Designing a nanobody against a DUF721 protein

The target is a DUF721 domain-containing protein from Actinomycetota, possibly a single domain of it. Its site is mostly helical, with nonpolar patches set among charged side chains.

Target sequence: MSRRAPRPLTAALDSLTAGLAPPGLIAEVQRVWRDAVGAEVARVASPVSERDGTVTVVCESATWAQELELLGPTLAEALNARLRTARVRGLRCRVQR

Starting nanobody: QVQLVESGGGLVQAGGSLRLSCAASGSILRPVGMGWYRQAPGKERELVAAIASDGGTKYADSVKGRFTISRDNAKNTVYLQMNSLKPEDTAVYYCNFKEFDEGRYVSTLYSYWGKGTPVTVSS

Co-folded model of the target and the binder:
């Protein structure tokens, strides 16, 4: 039975650098959150998960959840400006508890 | 600093209409949203309607279909058309203006509030 041909060095390096790819998007969002959205928002709202570019944020109150969803495009823009990959597409906000 | 001037409140019979206006002036950075909140005696302040600079809107469920928020970006002014008013709409209505100070390193979201304009809906 024949074995696969050896992969070129370039393919091996790509595989190694893929394994060293940036942290998952939620981890990057959490890292930049306070600077991107500001201390006031960061005190009352925290990003907890991400799926398909939508960041889920838990908020202290329904009022904050409504406000942050309304400002979602602005906040996504501020996040993407600080991320290695500009992949936040929006925010989904819900009340903590 | 940003100053807010509210107008349009008052006394109206149930089923009537009012139009609130709120103009922002002063040293304005990047406007991102304007809106209206209300507070009835003994209750917490609640969002009534808000509009983002990109045109997105939010309404409280209790006012959907009756209230319409709109804006004039050139004047940094927001309007609230309140139709089919009910006694339950009686409250002090507060204008809110939000602007975003984008720093390369750190951003800040500023929030400014009007002094409030009373609305009374009599049955």

Every structure and binding outcome here comes from computation, and none from experiment. Residues are numbered sequentially along each chain, without antibody numbering. All changes are in the binder, and each variant is built on and compared with the template, the best design so far.

Q: Does the Phe100 to Met variant gain or lose affinity for the target?

A: It is predicted to lose affinity. In CDR3, Phe100 rests against target Thr74 and Ala78, whereas Met only brushes these and their neighbours. A flexible chain probably covers this patch less well than a flat ring. Phe stays.

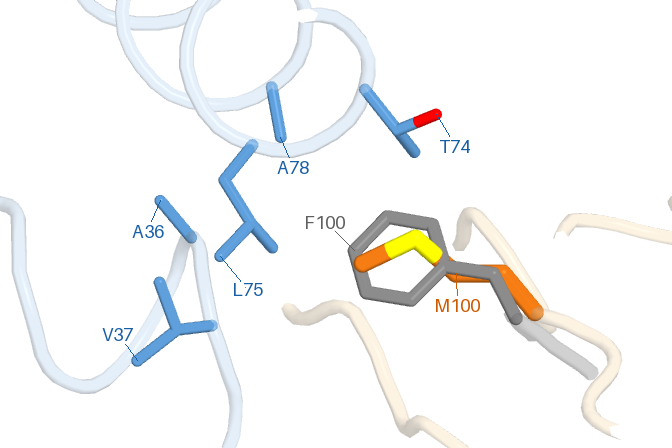
Phe100 to Met near target Thr74 and Ala78, with the old side chain gray, the new one orange and target residues blue. Each close-up shows one of several predicted models, with close polar atoms joined by dashes; a bond that most other predictions lack is treated as absent in the text.

Q: How should the variant with Val32 to Arg and Lys98 to Asn rank against the template?

A: Far below it in predicted binding, with no reliable placement on the target. In the template, CDR1's Val32 lies against target Leu71, and CDR3's Lys98 forms a salt bridge with target Glu67. Either adding charge beside the leucine or removing the glutamate's partner could be responsible. Neither change is kept.

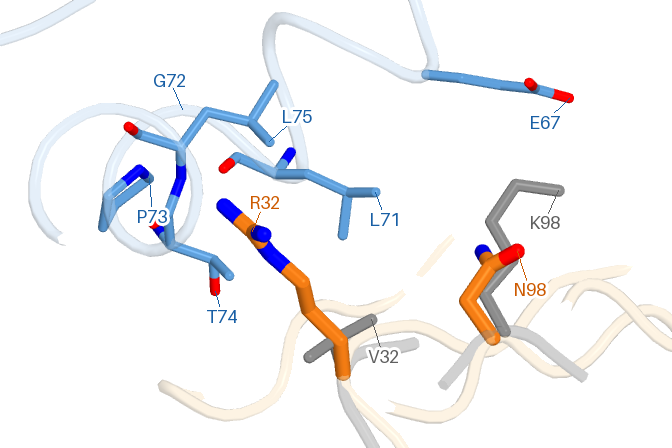
Val32 to Arg and Lys98 to Asn, overlaid on the template's pose, near target Glu67 and Leu71.

Q: Does binding survive Tyr105 to His and Ser107 to Tyr intact?

A: No, it is predicted to weaken greatly, and no dependable complex emerges. In the template's CDR3, Tyr105 hydrogen-bonds through its backbone to target Arg82, while Ser107 bonds to Arg82 and the backbones of target Asp35 and Ala36. A ring may not fit in the serine's place, though the changes cannot be separated. Both are dropped.

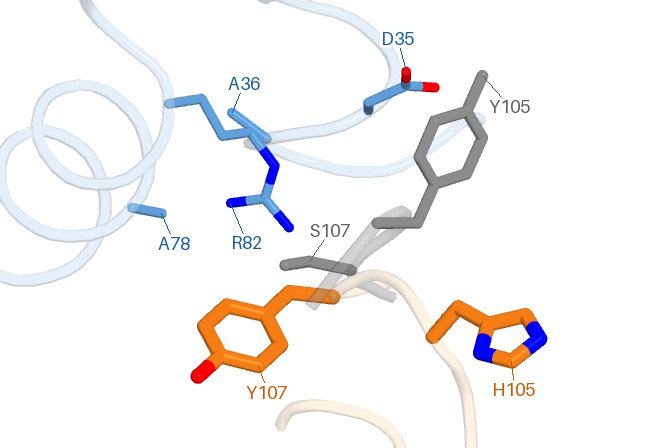
Tyr105 to His and Ser107 to Tyr, overlaid on the template's pose, near target Asp35, Ala36 and Arg82.

Q: Is Pro31 to Ile expected to enhance or reduce affinity?

A: It is expected to enhance it. Neither residue at this CDR1 position holds a steady contact with the target, although the binder's Phe100 now also reaches target Val37. The effect seems indirect, perhaps because removing proline lets the loops settle differently. Ile31 joins the template.

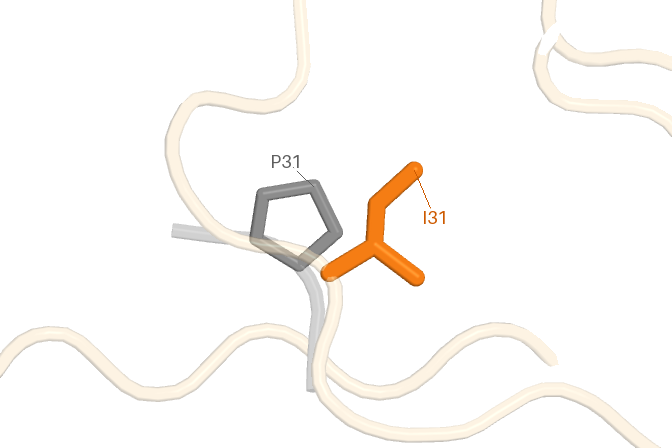
Pro31 to Ile, with no target residue close enough to draw.

Q: Does the Val106 to Ser variant gain or lose affinity?

A: It gains predicted affinity. This CDR3 valine only skims target Asp35 and Arg82, and serine does likewise while also grazing target Arg34. These light contacts explain little, but a small polar group may suit the charged surroundings better. Ser106 is carried forward.

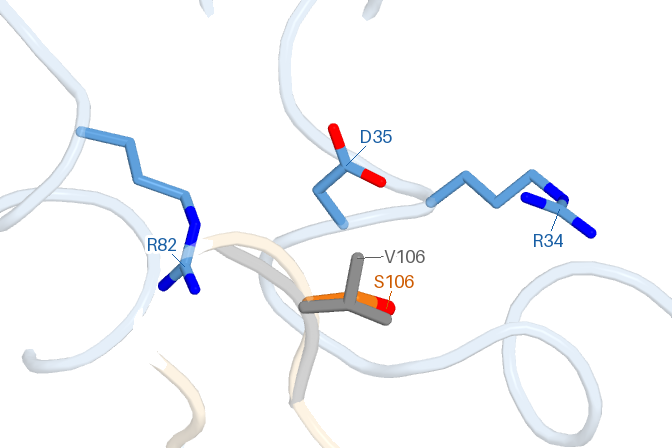
Val106 to Ser beside target Arg34, Asp35 and Arg82.

Q: Where should the Leu109 to Gln variant rank against the template?

A: Far below it in predicted binding. Leu109, in CDR3, sits against target Val41 and Leu71; with glutamine, the binder finds no convincing position. Burying an amide against these nonpolar side chains is probably costly. Leu stays.

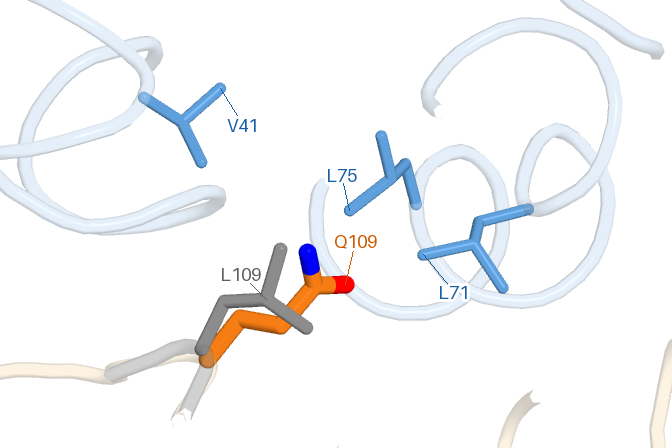
Leu109 to Gln, overlaid on the template's pose, near target Val41, Leu71 and Leu75.

Q: Does binding survive Gly33 to Leu and Gly56 to Arg intact?

A: Yes, and it is predicted to improve. Gly33 in CDR1 hardly reaches target Leu71, whereas leucine packs against target Glu67, Leu70 and Leu71. Gly56 in CDR2 just grazes target Leu70, whereas arginine lies along target Leu70 and Pro73 and hydrogen-bonds to the backbones of target Glu69 and Leu70. The binder's Leu109 also gains target Trp64. Either change might help by filling empty space, and both enter the template.

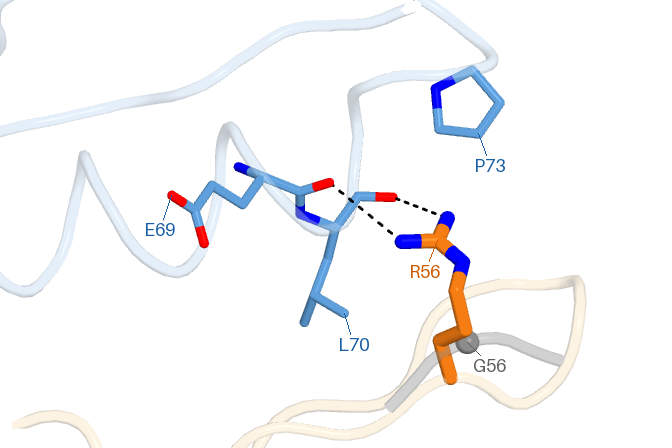
Gly56 to Arg beside target Glu69, Leu70 and Pro73.

Q: Are Ser107 to Trp and Thr108 to Leu together expected to enhance or reduce affinity?

A: They are expected to reduce it sharply. Trp107 trades serine's hydrogen bonds with target Asp35 and Ala36 for packing on target Ala39 and Glu40. Leu108 makes only glancing contacts where threonine had no steady ones. The binder's Phe100 loses target Val37 and Leu75, and its Gly103 loses a backbone bond to target Arg82, suggesting that the added bulk displaces CDR3. Neither is kept.

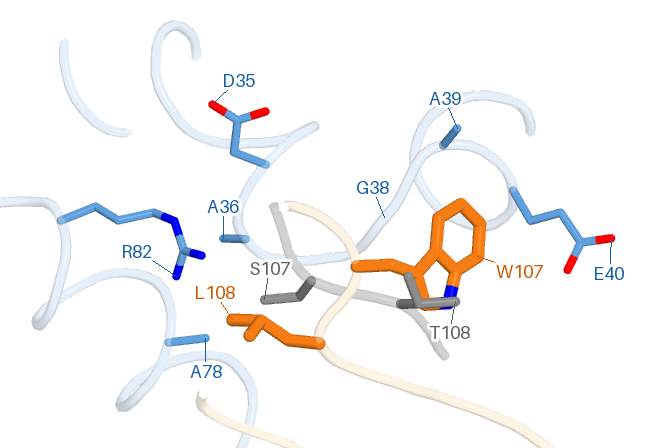
Ser107 to Trp and Thr108 to Leu near target Asp35, Ala36, Ala39 and Glu40.

Q: Does the Thr108 to Asn variant gain or lose affinity?

A: Neither; predicted affinity is about the same. Threonine has no lasting target contact, and asparagine merely brushes target Gly38, so this position probably contributes little. The template keeps Thr.

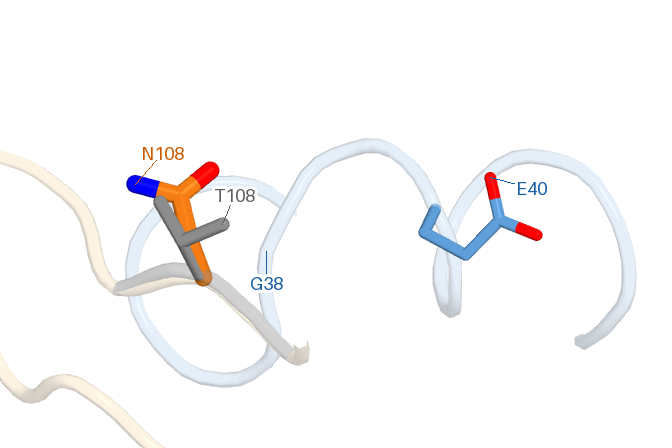
Thr108 to Asn near target Gly38 and Glu40.

Q: How should the variant with Phe100 to Leu and Tyr105 to Phe rank?

A: Below the template in predicted binding. Phe100 covers target Val37, Thr74, Leu75 and Ala78, but leucine only grazes Thr74. Phe105 lacks the backbone bond to target Arg82, and the binder's Leu109 loses target Trp64 and Leu71. Losing the ring at 100 is a plausible cause, echoing methionine, but is not isolated here. Both changes are dropped.

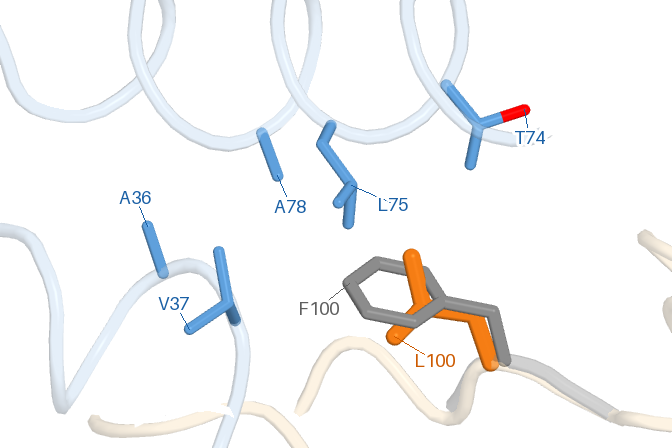
Phe100 to Leu near target Val37, Thr74, Leu75 and Ala78.

Q: Does binding survive Phe100 to Met and Ser107 to Pro intact?

A: No, it is predicted to weaken greatly. Methionine holds target Thr74 and Ala78 but misses Val37 and Leu75. Proline, which has no backbone NH, gives up the bonds to target Asp35 and Ala36, instead touching target Ala81 and bonding to Arg82. Contacts shift across the interface, with the binder's Ala52 leaving target Leu70 and its Val32 gaining target Thr74, so the whole nanobody appears to move. The template stands.

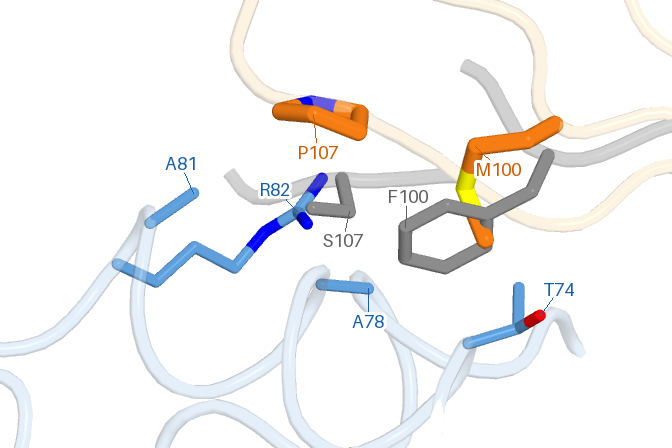
Phe100 to Met and Ser107 to Pro, with the template overlaid on the new pose, near target Thr74, Ala78, Ala81 and Arg82.

Q: Are Ala52 to Leu and Tyr105 to Phe together expected to enhance or reduce affinity?

A: They are expected to reduce it. CDR2's Leu52 rests on target Leu70 as alanine does, and Phe105 keeps the backbone bond to target Arg82. However, the binder loses Arg30's salt bridge to target Glu77, Leu33's packing on target Glu67 and Arg56's bond to target Glu69, while its Tyr37 gains target Thr63. Leucine may crowd its neighbours, though Phe105 could contribute. Neither is kept.

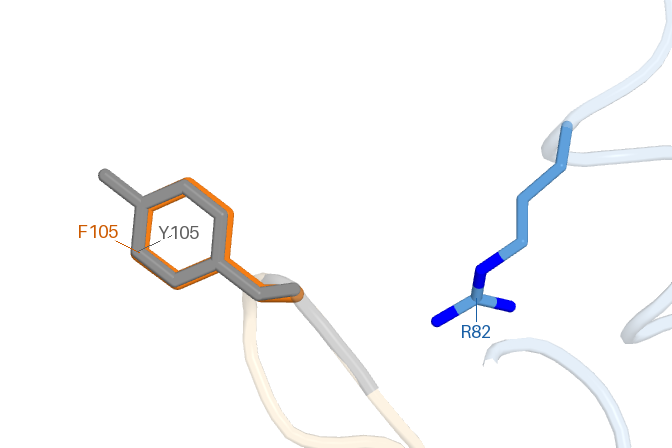
Tyr105 to Phe beside target Arg82.

Q: Does the variant with Tyr105 to Thr and Ser106 to Gly gain or lose affinity?

A: Neither; predicted affinity hardly moves. Thr105 loses the backbone bond to target Arg82 and only skims target Asp35, while Gly106 loosens the packing that serine has on Asp35 in this template. These contacts seem dispensable, at least when changed together. The template is unchanged.

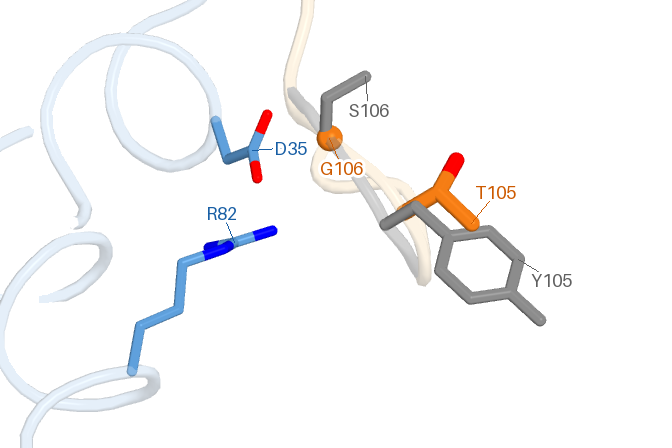
Tyr105 to Thr and Ser106 to Gly near target Asp35 and Arg82.

Q: Where should the Glu102 to Asp variant rank?

A: About level with the template in predicted binding. This CDR3 glutamate leans on target Ala78, while the shorter aspartate forms a salt bridge with target Arg82. The trade may be even because water competes for exposed charges. Glu stays.

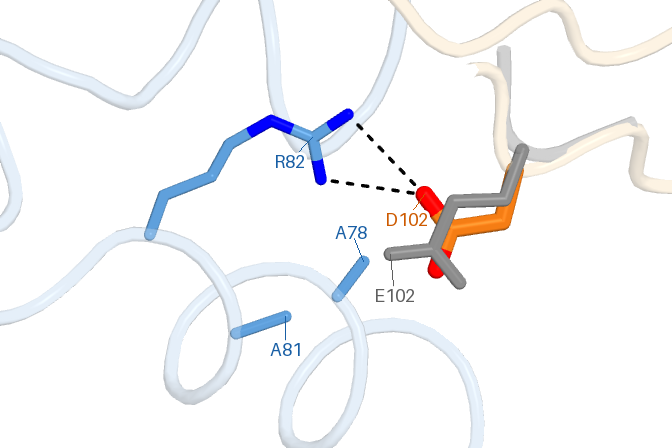
Glu102 to Asp near target Ala78, Ala81 and Arg82.

Q: Does binding survive Arg56 to Ser intact?

A: Yes, it is predicted to remain essentially intact. Serine only grazes target Leu70, giving up arginine's hydrogen bonds to the target backbone and its packing on target Pro73. Since these prove expendable, Leu33 probably supplies most of the earlier joint gain. Arg56 remains in the template.

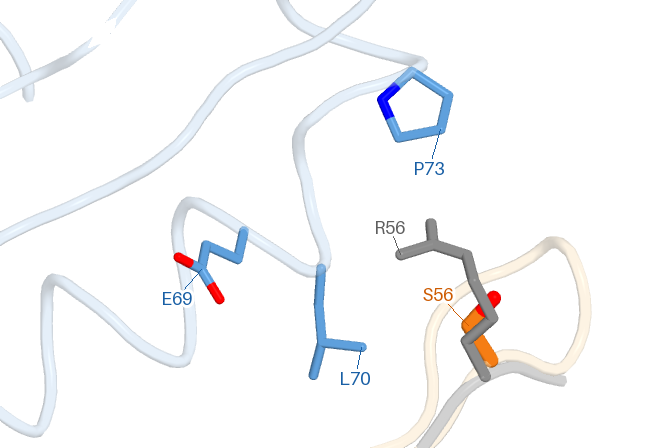
Arg56 to Ser beside target Glu69, Leu70 and Pro73.

Q: Is Phe100 to Val expected to enhance or reduce affinity?

A: It is expected to reduce it sharply. Of the target patch under the ring, valine just reaches Thr74. The binder's Gly103 and Tyr105 lose their backbone bonds to target Arg82, and its Leu109 loses target Trp64; a new bond from its Ser107 to Arg82 does not compensate. The ring probably both fills the patch and steadies CDR3. Phe stays.

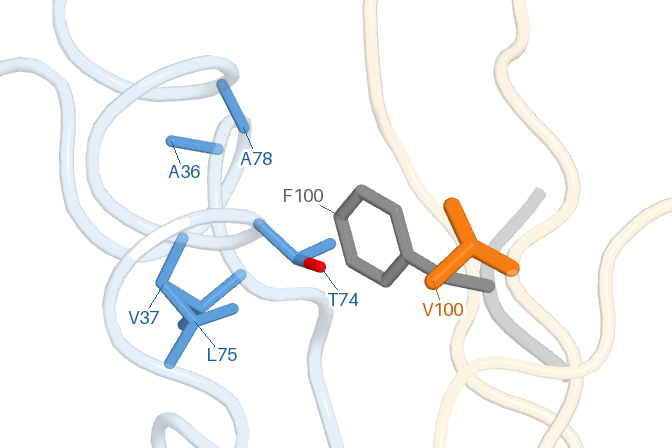
Phe100 to Val near target Val37, Thr74, Leu75 and Ala78.

The best design carries Pro31 to Ile, Gly33 to Leu, Gly56 to Arg and Val106 to Ser. It is predicted to bind far better than the start, with a confidently modelled interface.

Final nanobody: QVQLVESGGGLVQAGGSLRLSCAASGSILRIVLMGWYRQAPGKERELVAAIASDGRTKYADSVKGRFTISRDNAKNTVYLQMNSLKPEDTAVYYCNFKEFDEGRYSSTLYSYWGKGTPVTVSS

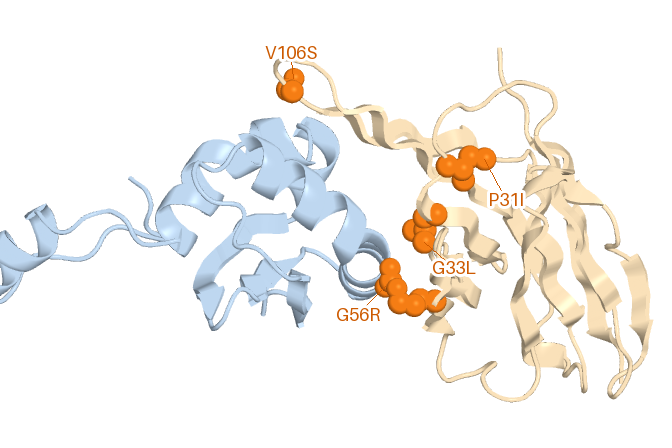
The final complex, with the target pale blue, the binder pale orange and side chains that differ from the start as orange spheres.

The predictions favor a binder that covers this target's nonpolar patches: an aromatic ring at 100 over target Val37, Thr74, Leu75 and Ala78, leucine at 109 against target Val41, Trp64 and Leu71, and probably leucine at 33 on target Leu70 and Leu71. They also favor Ile31 and Ser106, for less clear reasons. On evidence from paired changes only, they favor keeping Ser107 against the backbone of target Asp35 and Ala36, Val32 on target Leu71, Lys98 beside target Glu67 and a small residue at 52.

Binder positions 56, 102 and 108 tolerate the polar replacements tried, and 105 and 106 tolerate Thr and Gly together, so an extra hydrogen bond or salt bridge need not raise predicted affinity. The changes to avoid are Met or Val at 100, a polar amide at 109 and, less certainly, Leu at 100 and bulky residues or proline at 107.